The surface covered by this binder was mostly helical. One helical stretch of the target offered glutamine, histidine, tryptophan, leucine and arginine side chains, another added proline, alanine, glutamate, arginine and isoleucine, and loops supplied the rest. The target was a stress-response A/B barrel domain-containing protein from Micrococcales, possibly a single domain of it, and the binder was a 112-residue nanobody. All structures and binding effects described here were computed, not measured.

Target sequence: MAVFRFVPEFTSEQREHWMRLLRRLPEQIPELRGLSVGTDVLGGPASHEMAIVADFDDLEGLDAYNRHPAHQEVLRISGPVKASLATVDFEIPGES

Starting nanobody: EVQLVESGGGLVQAGGSLRLSCVASGITGEIFNGAWYRQPPGNERDWVATIFLGLLNYADSVKGRFTVSRDNAKNTLYLQMNSLEPEDTATYYCWDLERAIWGQGTLVTVSS

The two are predicted to dock like this:
Amino acid sequence: MAVFRFVPEFTSEQREHWMRLLRRLPEQIPELRGLSVGTDVLGGPASHEMAIVADFDDLEGLDAYNRHPAHQEVLRISGPVKASLATVDFEIPGES
Amino acid sequence: EVQLVESGGGLVQAGGSLRLSCVASGITGEIFNGAWYRQPPGNERDWVATIFLGLLNYADSVKGRFTVSRDNAKNTLYLQMNSLEPEDTATYYCWDLERAIWGQGTLVTVSS
């Protein structure tokens, strides 16, 4: 799971295209079992701007996702334009 | 079906320059968002540069020496390589961000 804030220089057009790259990752990365991408709807003081939730069968699948060129390019695009990033990686009991 | 073909590799002396091209066949009316990677002899493929719409990103080892650019009318990405060093010797690969496909590569050899 990851949550993002972006710098103002990341335009709406650039963000929309970047989100489309994200949504195509399950087609390109077999180990990525599920992906949810969404923009924040509340806008509270603690809110970030968008979130990604990615699902894997195990940590080996997570490692394959992290090393995949398609995922690394997504990170390279967002890296210079992110203002904040926080992540949580956790296991769901009974699904391993 | 989209295919990527790199060209422009060759032998160059240290301090020299080369311009690589990557032509995408089968793209119509789309912006070519892509990246350049390189694989030095006996090593893994390393990221070099990315062009995504108006965003340009470079690996630290090439920043200030290499420039990635795009000609949408020709469906072509370019990598301008200046001040080449022997450590830049590698096979250079083009990557299509939208389709997650690789080109076949073009060899660059930089002699001291």
């Amino acid at each position: 799971m990851a949550v993002f804030r972006f710098v103002p220089e990341f335009t709406s057009e650039q963000r929309e295209h970047w989100m489309r790259l994200l949504r195509r990752l399950p087609e390109q990365i077999p180990e990525l079992r599920g992906l949810s991408v969404g923009t924040d709807v509340l806008g509270g003081p603690a809110s970030h701007e968008m979130a990604i939730v990615a699902d894997f069968d195990d940590l080996e699948g997570l490692d394959a996702y992290n090393r995949h060129p398609a995922h690394q390019e997504v990170l390279r695009i967002s890296g210079p334009v992110k203002a904040s990033l926080a992540t949580v990686d956790f296991e769901i009991p009974g699904e391993s | 079906e989209v295919q990527l073909v790199e060209s422009g590799g060759g032998l160059v002396q240290a301090g020299g320059s080369l311009r690589l091209s990557c032509v995408a066949s089968g793209i119509t009316g789309e912006i070519f968002n892509g990246a350049w990677y390189r694989q030095p002899p006996g090593n893994e493929r390393d990221w070099v540069a990315t062009i995504f719409l108006g965003l340009l990103n470079y690996a630290d080892s090439v920043k200030g020496r290499f420039t990635v650019s795009r000609d949408n009318a020709k469906n072509t990405l370019y990598l301008q390589m200046n001040s080449l060093e022997p450590e830049d010797t590698a096979t250079y690969y083009c990557w299509d961000l939208e389709r997650a496909i690789w080109g076949q590569g073009t060899l660059v050899t930089v002699s001291s």

Residues are numbered sequentially along each chain, without an antibody numbering scheme. At the start, the nanobody's CDR2 loop lay against the target around Gln14 and His17, while CDR3 reached Arg24, Gln28, Pro69, Ala70 and Glu73. The binder's framework contributed too, with Tyr37 hydrogen-bonded to the target's Glu73 and Arg76, and Trp47 resting against Arg76. Each variant was made from the working design, the best so far, and compared with it.

Trp95Ile replaced a CDR3 tryptophan that lay against the target's Pro69 and Ala70. The prediction was that the binder might well hold the target just as before. Isoleucine made no steady contact with the target, so the tryptophan's contacts apparently brought little net benefit. The starting sequence remained the working design.

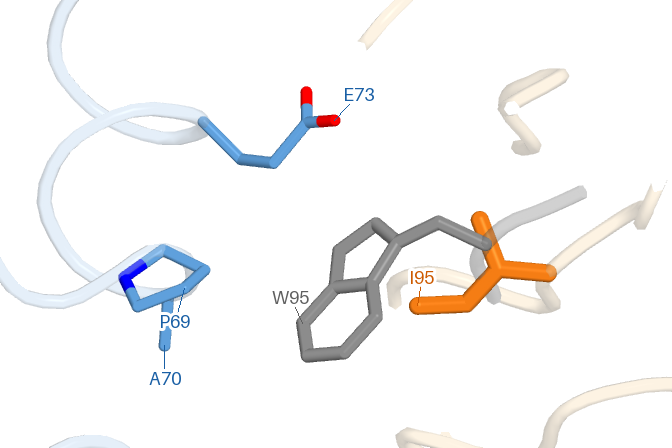
Trp95Ile beside the target's Pro69, Ala70 and Glu73, with the old side chain gray, the new one orange and target residues blue. In every panel, a dashed line is a polar contact in that particular model; the discussion ignores those that don't recur across predictions.

Ala35Lys changed a CDR1 residue that only grazed the target's Glu73. The working design was predicted to be by far the better binder, and the variant could not be placed on the target with confidence. Lysine might seem a natural partner for glutamate, but a long, charged side chain probably found no room where a methyl group had been.

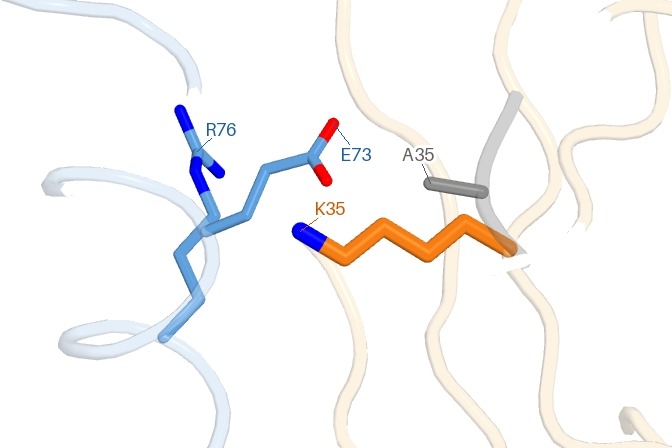
Ala35Lys with the target's Glu73 and Arg76.

Leu53Val shortened a CDR2 side chain resting on the target's Gln14 and His17. In this variant, modelled recognition of the target was intact. Valine kept both contacts, added Glu13 and hydrogen-bonded to Gln14 through its backbone. Leucine's full length seemed unnecessary, but with no gain the mutation was left aside.

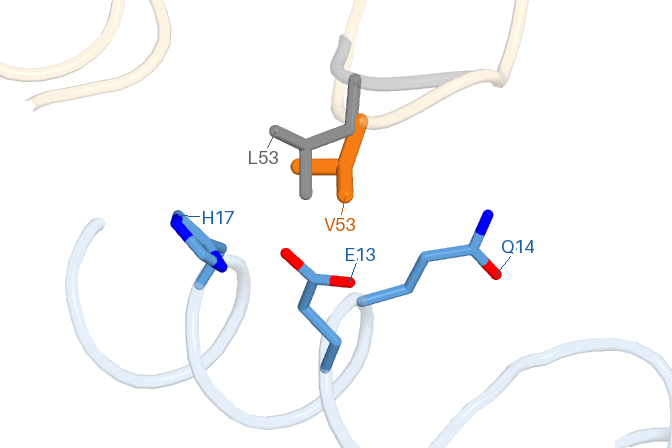
Leu53Val with the target's Glu13, Gln14 and His17.

Leu53Thr put a small, hydroxyl-bearing residue at the same spot against Gln14 and His17. In silico, it left affinity essentially unaltered. Threonine touched only His17, which suggested that the site could accept some polarity and a smaller contact area. Leucine stayed.

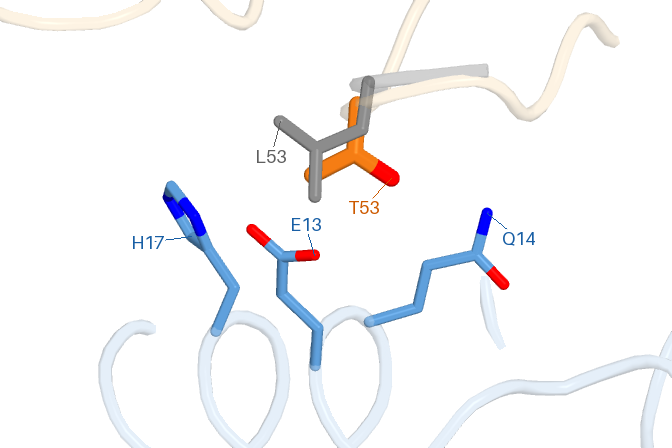
Leu53Thr with the target's Glu13, Gln14 and His17.

Leu53Asn offered Gln14 and His17 an amide in place of the hydrocarbon. With it introduced, binding was expected to stay about the same. Asparagine hydrogen-bonded to His17, perhaps compensating for the lost nonpolar contact, as a polar patch of target can allow. The working design was unchanged.

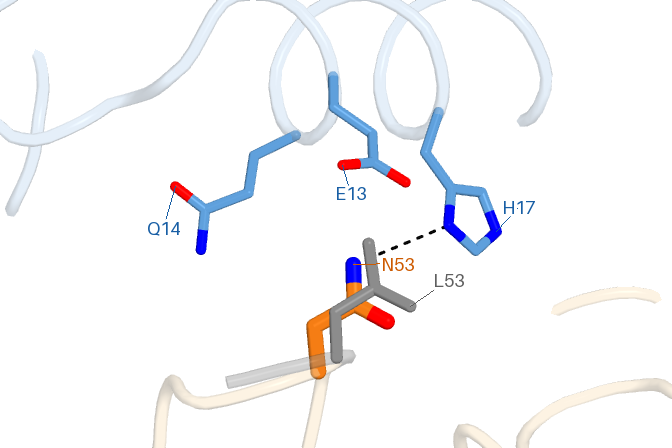
Leu53Asn with the target's Glu13, Gln14 and His17.

Arg99Asn removed a positive charge from CDR3, at a residue that merely brushed the target's Gln28. The resulting binder was predicted to hold the target more avidly. Asparagine also only brushed Gln28, so the contacts did not explain the gain. The mutation entered the working design.

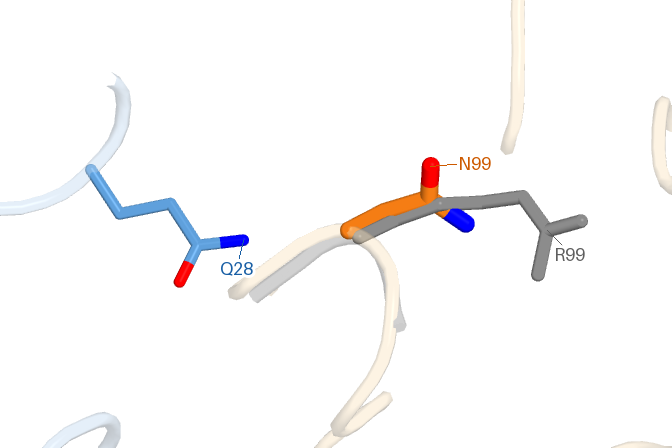
Arg99Asn with the target's Gln28.

Leu55Arg altered a CDR2 leucine nestled against the target's Phe10, Gln14 and Val81. This variant was computed to outperform the working design. Arginine preserved those contacts and added hydrogen bonds to Gln14 and the backbone of Glu9, although the binder's Asn57 lost its bond to the backbone of the target's Arg76. Arginine's hydrocarbon stem probably stood in for leucine while its tip reached polar partners. It was carried forward alongside Asn99.

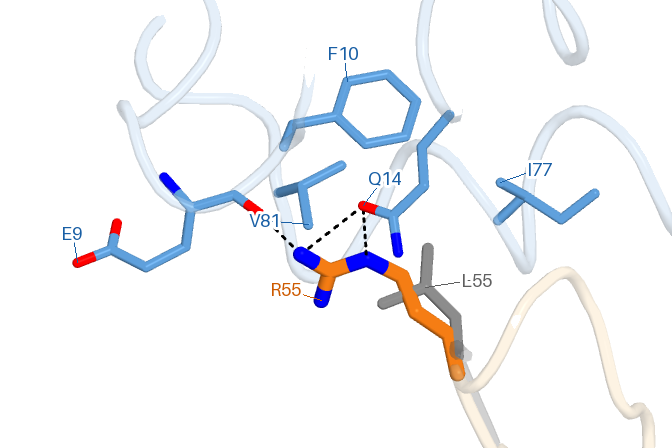
Leu55Arg with the target's Glu9, Phe10, Gln14, Ile77 and Val81.

Ala100Gln enlarged a CDR3 residue that sat against the target's Gln28. Predicted recognition of the target was much poorer. Glutamine touched both Gln28 and Ala70, but the binder's Trp95 lost Pro69 and Ala70, and the backbone of its Glu98 lost a hydrogen bond to Gln28. The extra bulk may have levered the loop out of position, so alanine was retained.

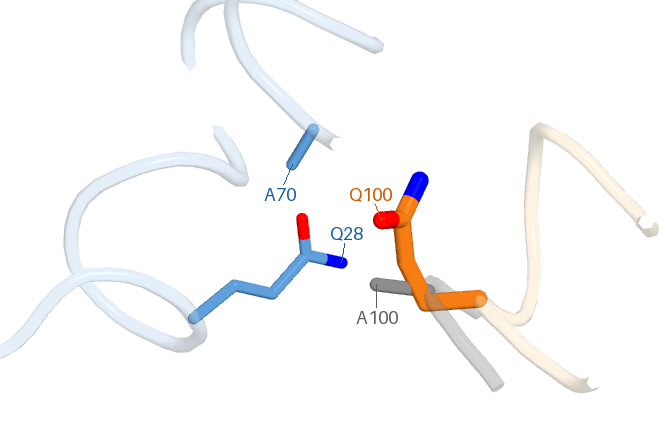
Ala100Gln with the target's Gln28 and Ala70.

Phe52Val removed a CDR2 ring lodged among the target's Gln14, His17, Trp18, Leu21 and Ile77. In the calculations, this lowered affinity sharply. No reliable bound arrangement emerged, plausibly because valine was too short to fill the largely hydrophobic site between the helices. Phenylalanine stayed.

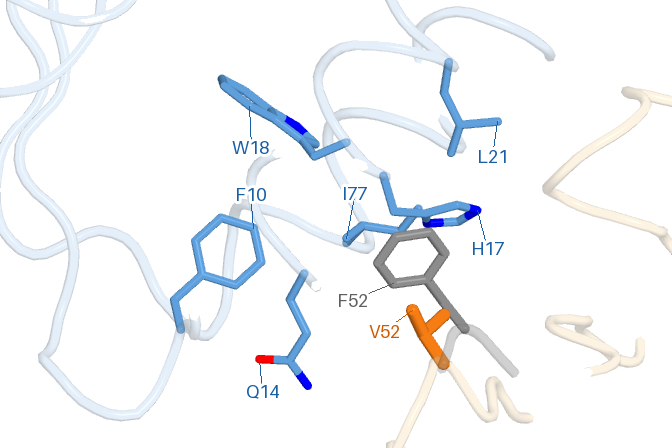
Phe52Val with the target's Phe10, Gln14, His17, Trp18, Leu21 and Ile77.

Leu97Gly stripped away a CDR3 side chain that leaned on the target's Glu73. Binding was expected to weaken. Glycine made only glancing contact with Leu21. Elsewhere the binder's Asn57 regained its bond to the Arg76 backbone, but Tyr37 lost its hydrogen bond to Arg76 and Glu98 its backbone bond to Gln28. Leucine, which was kept, probably both filled space and steadied the loop.

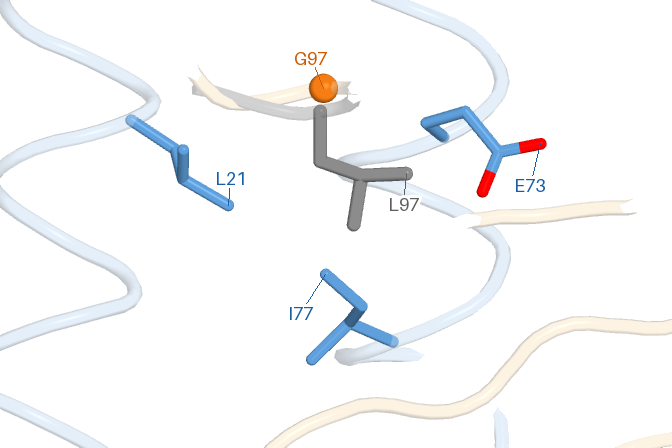
Leu97Gly with the target's Leu21, Glu73 and Ile77.

Trp95Phe put a smaller ring in place of the tryptophan, which by now touched the target's Pro69, Ala70 and Glu73. The models suggested that this binder would grip the target more avidly. Phenylalanine kept the same partners, and the binder's Leu97 gained contact with the target's Leu21. The compact ring may have let CDR3 settle more closely. Phe95 joined Arg55 and Asn99 in the working design.

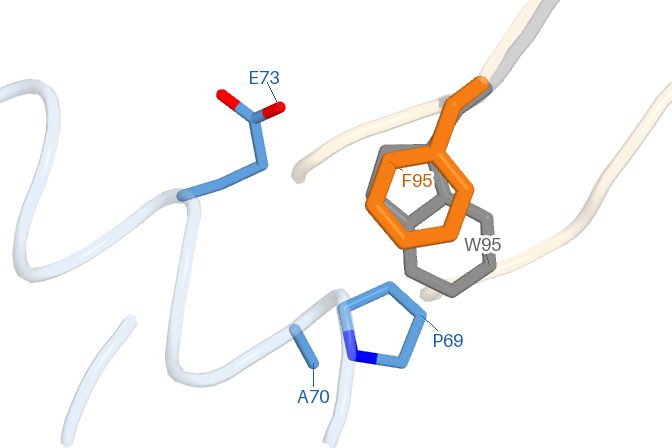
Trp95Phe with the target's Pro69, Ala70 and Glu73.

Leu53Gly deleted the side chain lying against the target's Gln14 and His17, at a position whose backbone now also hydrogen-bonded to Gln14. The working design was predicted to be much the stronger binder, and the variant had no dependable placement on the target. Since valine, threonine and asparagine had been tolerated earlier, the position seemed to need some side chain, whether to cover His17 or to restrain the backbone.

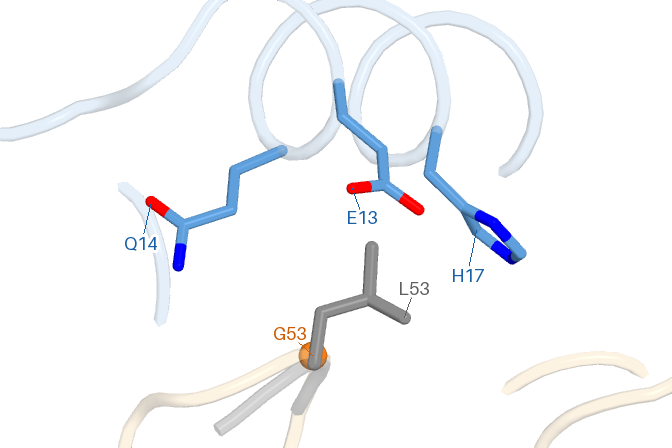
Leu53Gly, laid onto the earlier design's pose, with the target's Glu13, Gln14 and His17.

Asn99Arg restored the original residue at a position where asparagine now hydrogen-bonded to the target's Arg24. Computed recognition of the target was about the same. Arginine gave up that bond and only skimmed Gln28. The earlier advantage of asparagine was therefore either uncertain or dependent on the rest of the sequence, though Asn99 stayed in the working design.

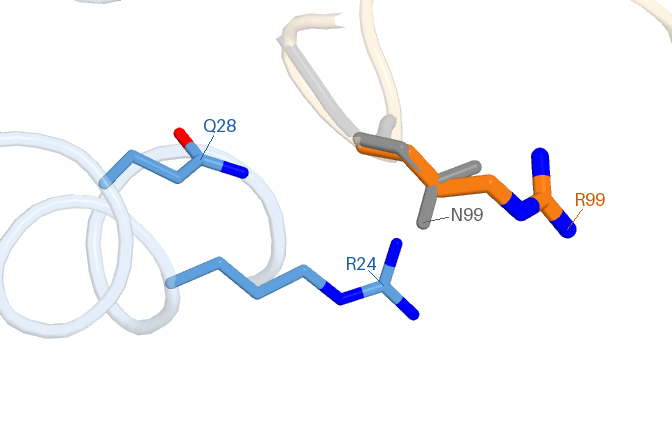
Asn99Arg with the target's Arg24 and Gln28.

Phe52Leu placed a large aliphatic side chain where the ring met the target's Gln14, His17, Trp18, Leu21 and Ile77. In silico, affinity fell steeply, and no convincing complex was found. Hydrophobicity alone appeared insufficient, with the site probably needing the size and flat face of the ring. The mutation was dropped.

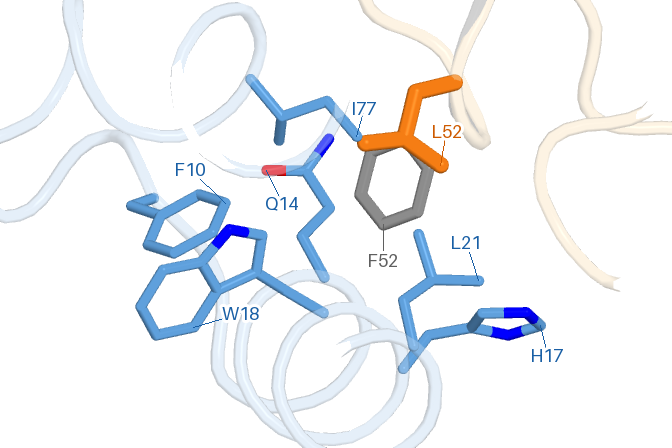
Phe52Leu, laid onto the earlier design's pose, with the target's Phe10, Gln14, His17, Trp18, Leu21 and Ile77.

Thr50Ser took a methyl group from a CDR2 residue that both hydrogen-bonded to the target's Glu73 and pressed against it. With this mutation, binding was predicted to weaken. Serine kept the hydrogen bond but lost the close packing, and the binder's Leu97 slipped away from the target's Leu21. The methyl group seemingly helped to seat this part of the interface, and threonine was retained.

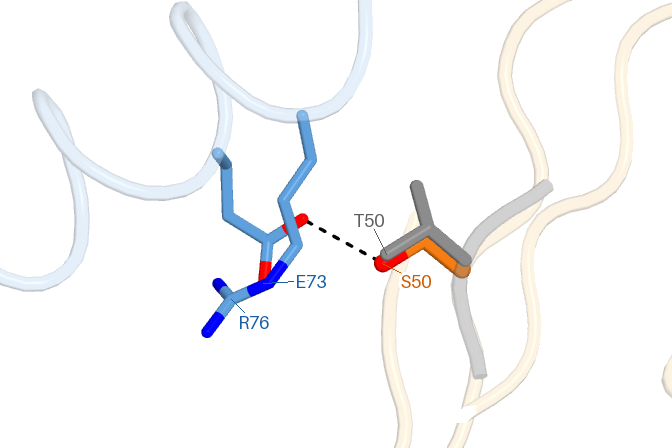
Thr50Ser with the target's Glu73 and Arg76.

Glu98Ser shortened a CDR3 residue whose side chain touched and hydrogen-bonded to the target's His17, while its backbone bonded to Arg24 and Gln28. By prediction, the binder could well hold the target as firmly as before. Serine kept the backbone bonds but lost His17, and the binder's Arg55 lost contact with the target's Phe10. The main chain probably did the useful work at position 98. The working design kept glutamate.

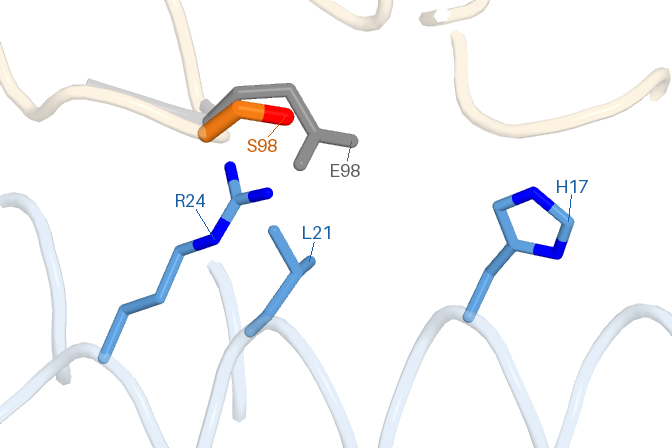
Glu98Ser with the target's His17, Leu21 and Arg24.

Leu97Phe enlarged the CDR3 residue that now lay against the target's Leu21 and Glu73. The working design was computed to be the better binder. Phenylalanine kept both partners and reached Ile77, so the contacts alone did not account for the loss. Taken with the glycine result, this suggested a space that suited leucine's intermediate size, and leucine stayed.

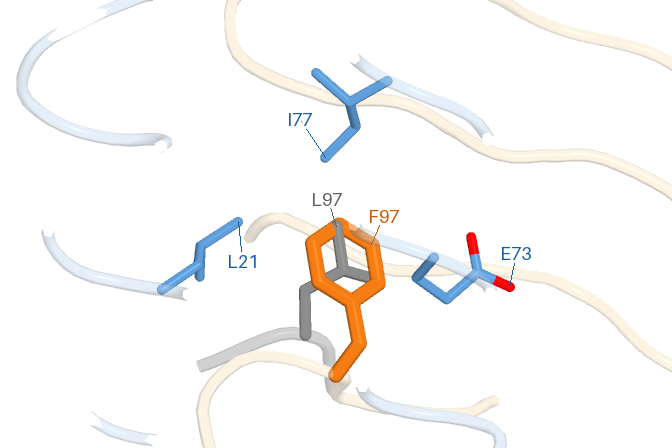
Leu97Phe with the target's Leu21, Glu73 and Ile77.

Phe95Leu exchanged the ring covering the target's Pro69, Ala70 and Glu73 for a branched chain. Modelled recognition of the target was far poorer, and the mutation was discarded. Leucine scarcely reached Glu73. The binder's Leu97 lost Leu21, its Trp102 lost Pro69, and its Glu98 lost the backbone bond to Gln28, while Leu53 and Arg55 picked up Glu13 and Val81, respectively. Phenylalanine probably braced CDR3 against the target. This was not simply a need for any aromatic ring, since isoleucine had matched tryptophan in the starting design.

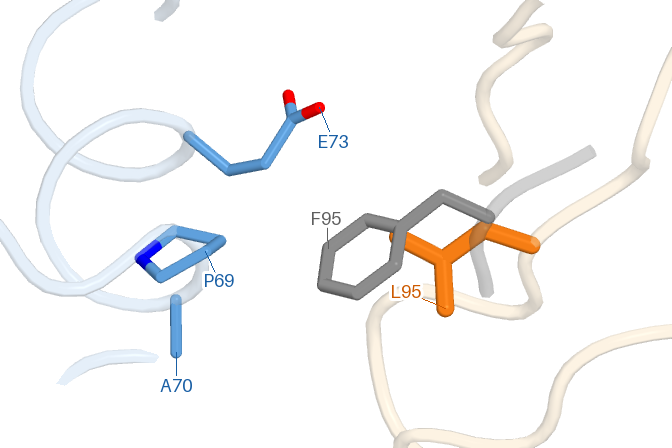
Phe95Leu with the target's Pro69, Ala70 and Glu73.

Phe52Gln brought a polar amide into the site formed by the target's Gln14, His17, Trp18, Leu21 and Ile77. The calculations pointed to much lower affinity and gave no trustworthy binding position. Like valine and leucine, glutamine presumably could not reproduce the ring's fit, and burying its amide would add a further cost. Phe52 remained.

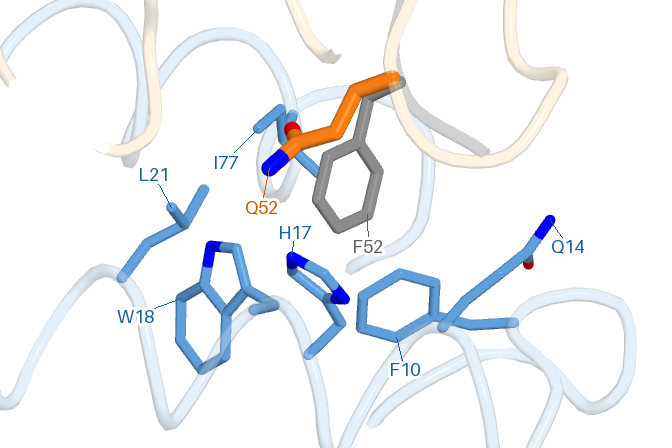
Phe52Gln, laid onto the earlier design's pose, with the target's Phe10, Gln14, His17, Trp18, Leu21 and Ile77.

The best design overall carried Leu55Arg + Trp95Phe + Arg99Asn. It was predicted to bind far better than the starting nanobody, with moderate confidence in the modelled interface.

Final nanobody: EVQLVESGGGLVQAGGSLRLSCVASGITGEIFNGAWYRQPPGNERDWVATIFLGRLNYADSVKGRFTVSRDNAKNTLYLQMNSLEPEDTATYYCFDLENAIWGQGTLVTVSS

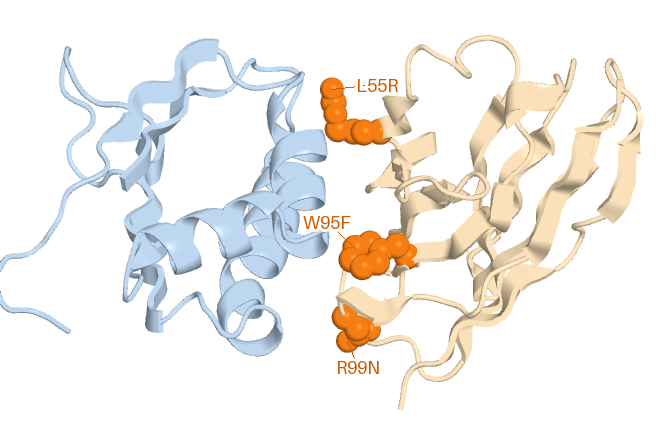
The whole final complex, with the target pale blue, the binder pale orange and the side chains that differ from the start as orange spheres.

For this target, the predictions favored an interface built around two phenylalanines on the binder. Phe52 filled the site lined by the target's His17, Trp18, Leu21 and Ile77, and none of its tested replacements was tolerated. Phe95 covered Pro69, Ala70 and Glu73, doing better than either tryptophan or leucine. The target's Glu73 was well served by the binder's Thr50, with both hydroxyl and methyl, and by a medium-sized hydrophobic residue, Leu97, that also reached Leu21. Near the target's Glu9, Phe10 and Gln14, the models preferred arginine at binder position 55, combining a nonpolar stem with a hydrogen-bonding tip.

Other binder positions allowed more freedom. Position 53 accepted modest polar or nonpolar side chains, position 98 seemed to work mainly through its backbone, and the preference for asparagine at 99 was uncertain. The predictions argued against replacing the small alanines at 35 and 100 with long side chains, against glycine at 53 or 97, and against a bulky ring at 97. Throughout, they favored side chains that fitted their space and preserved their neighbors' contacts over those that merely touched more of the target.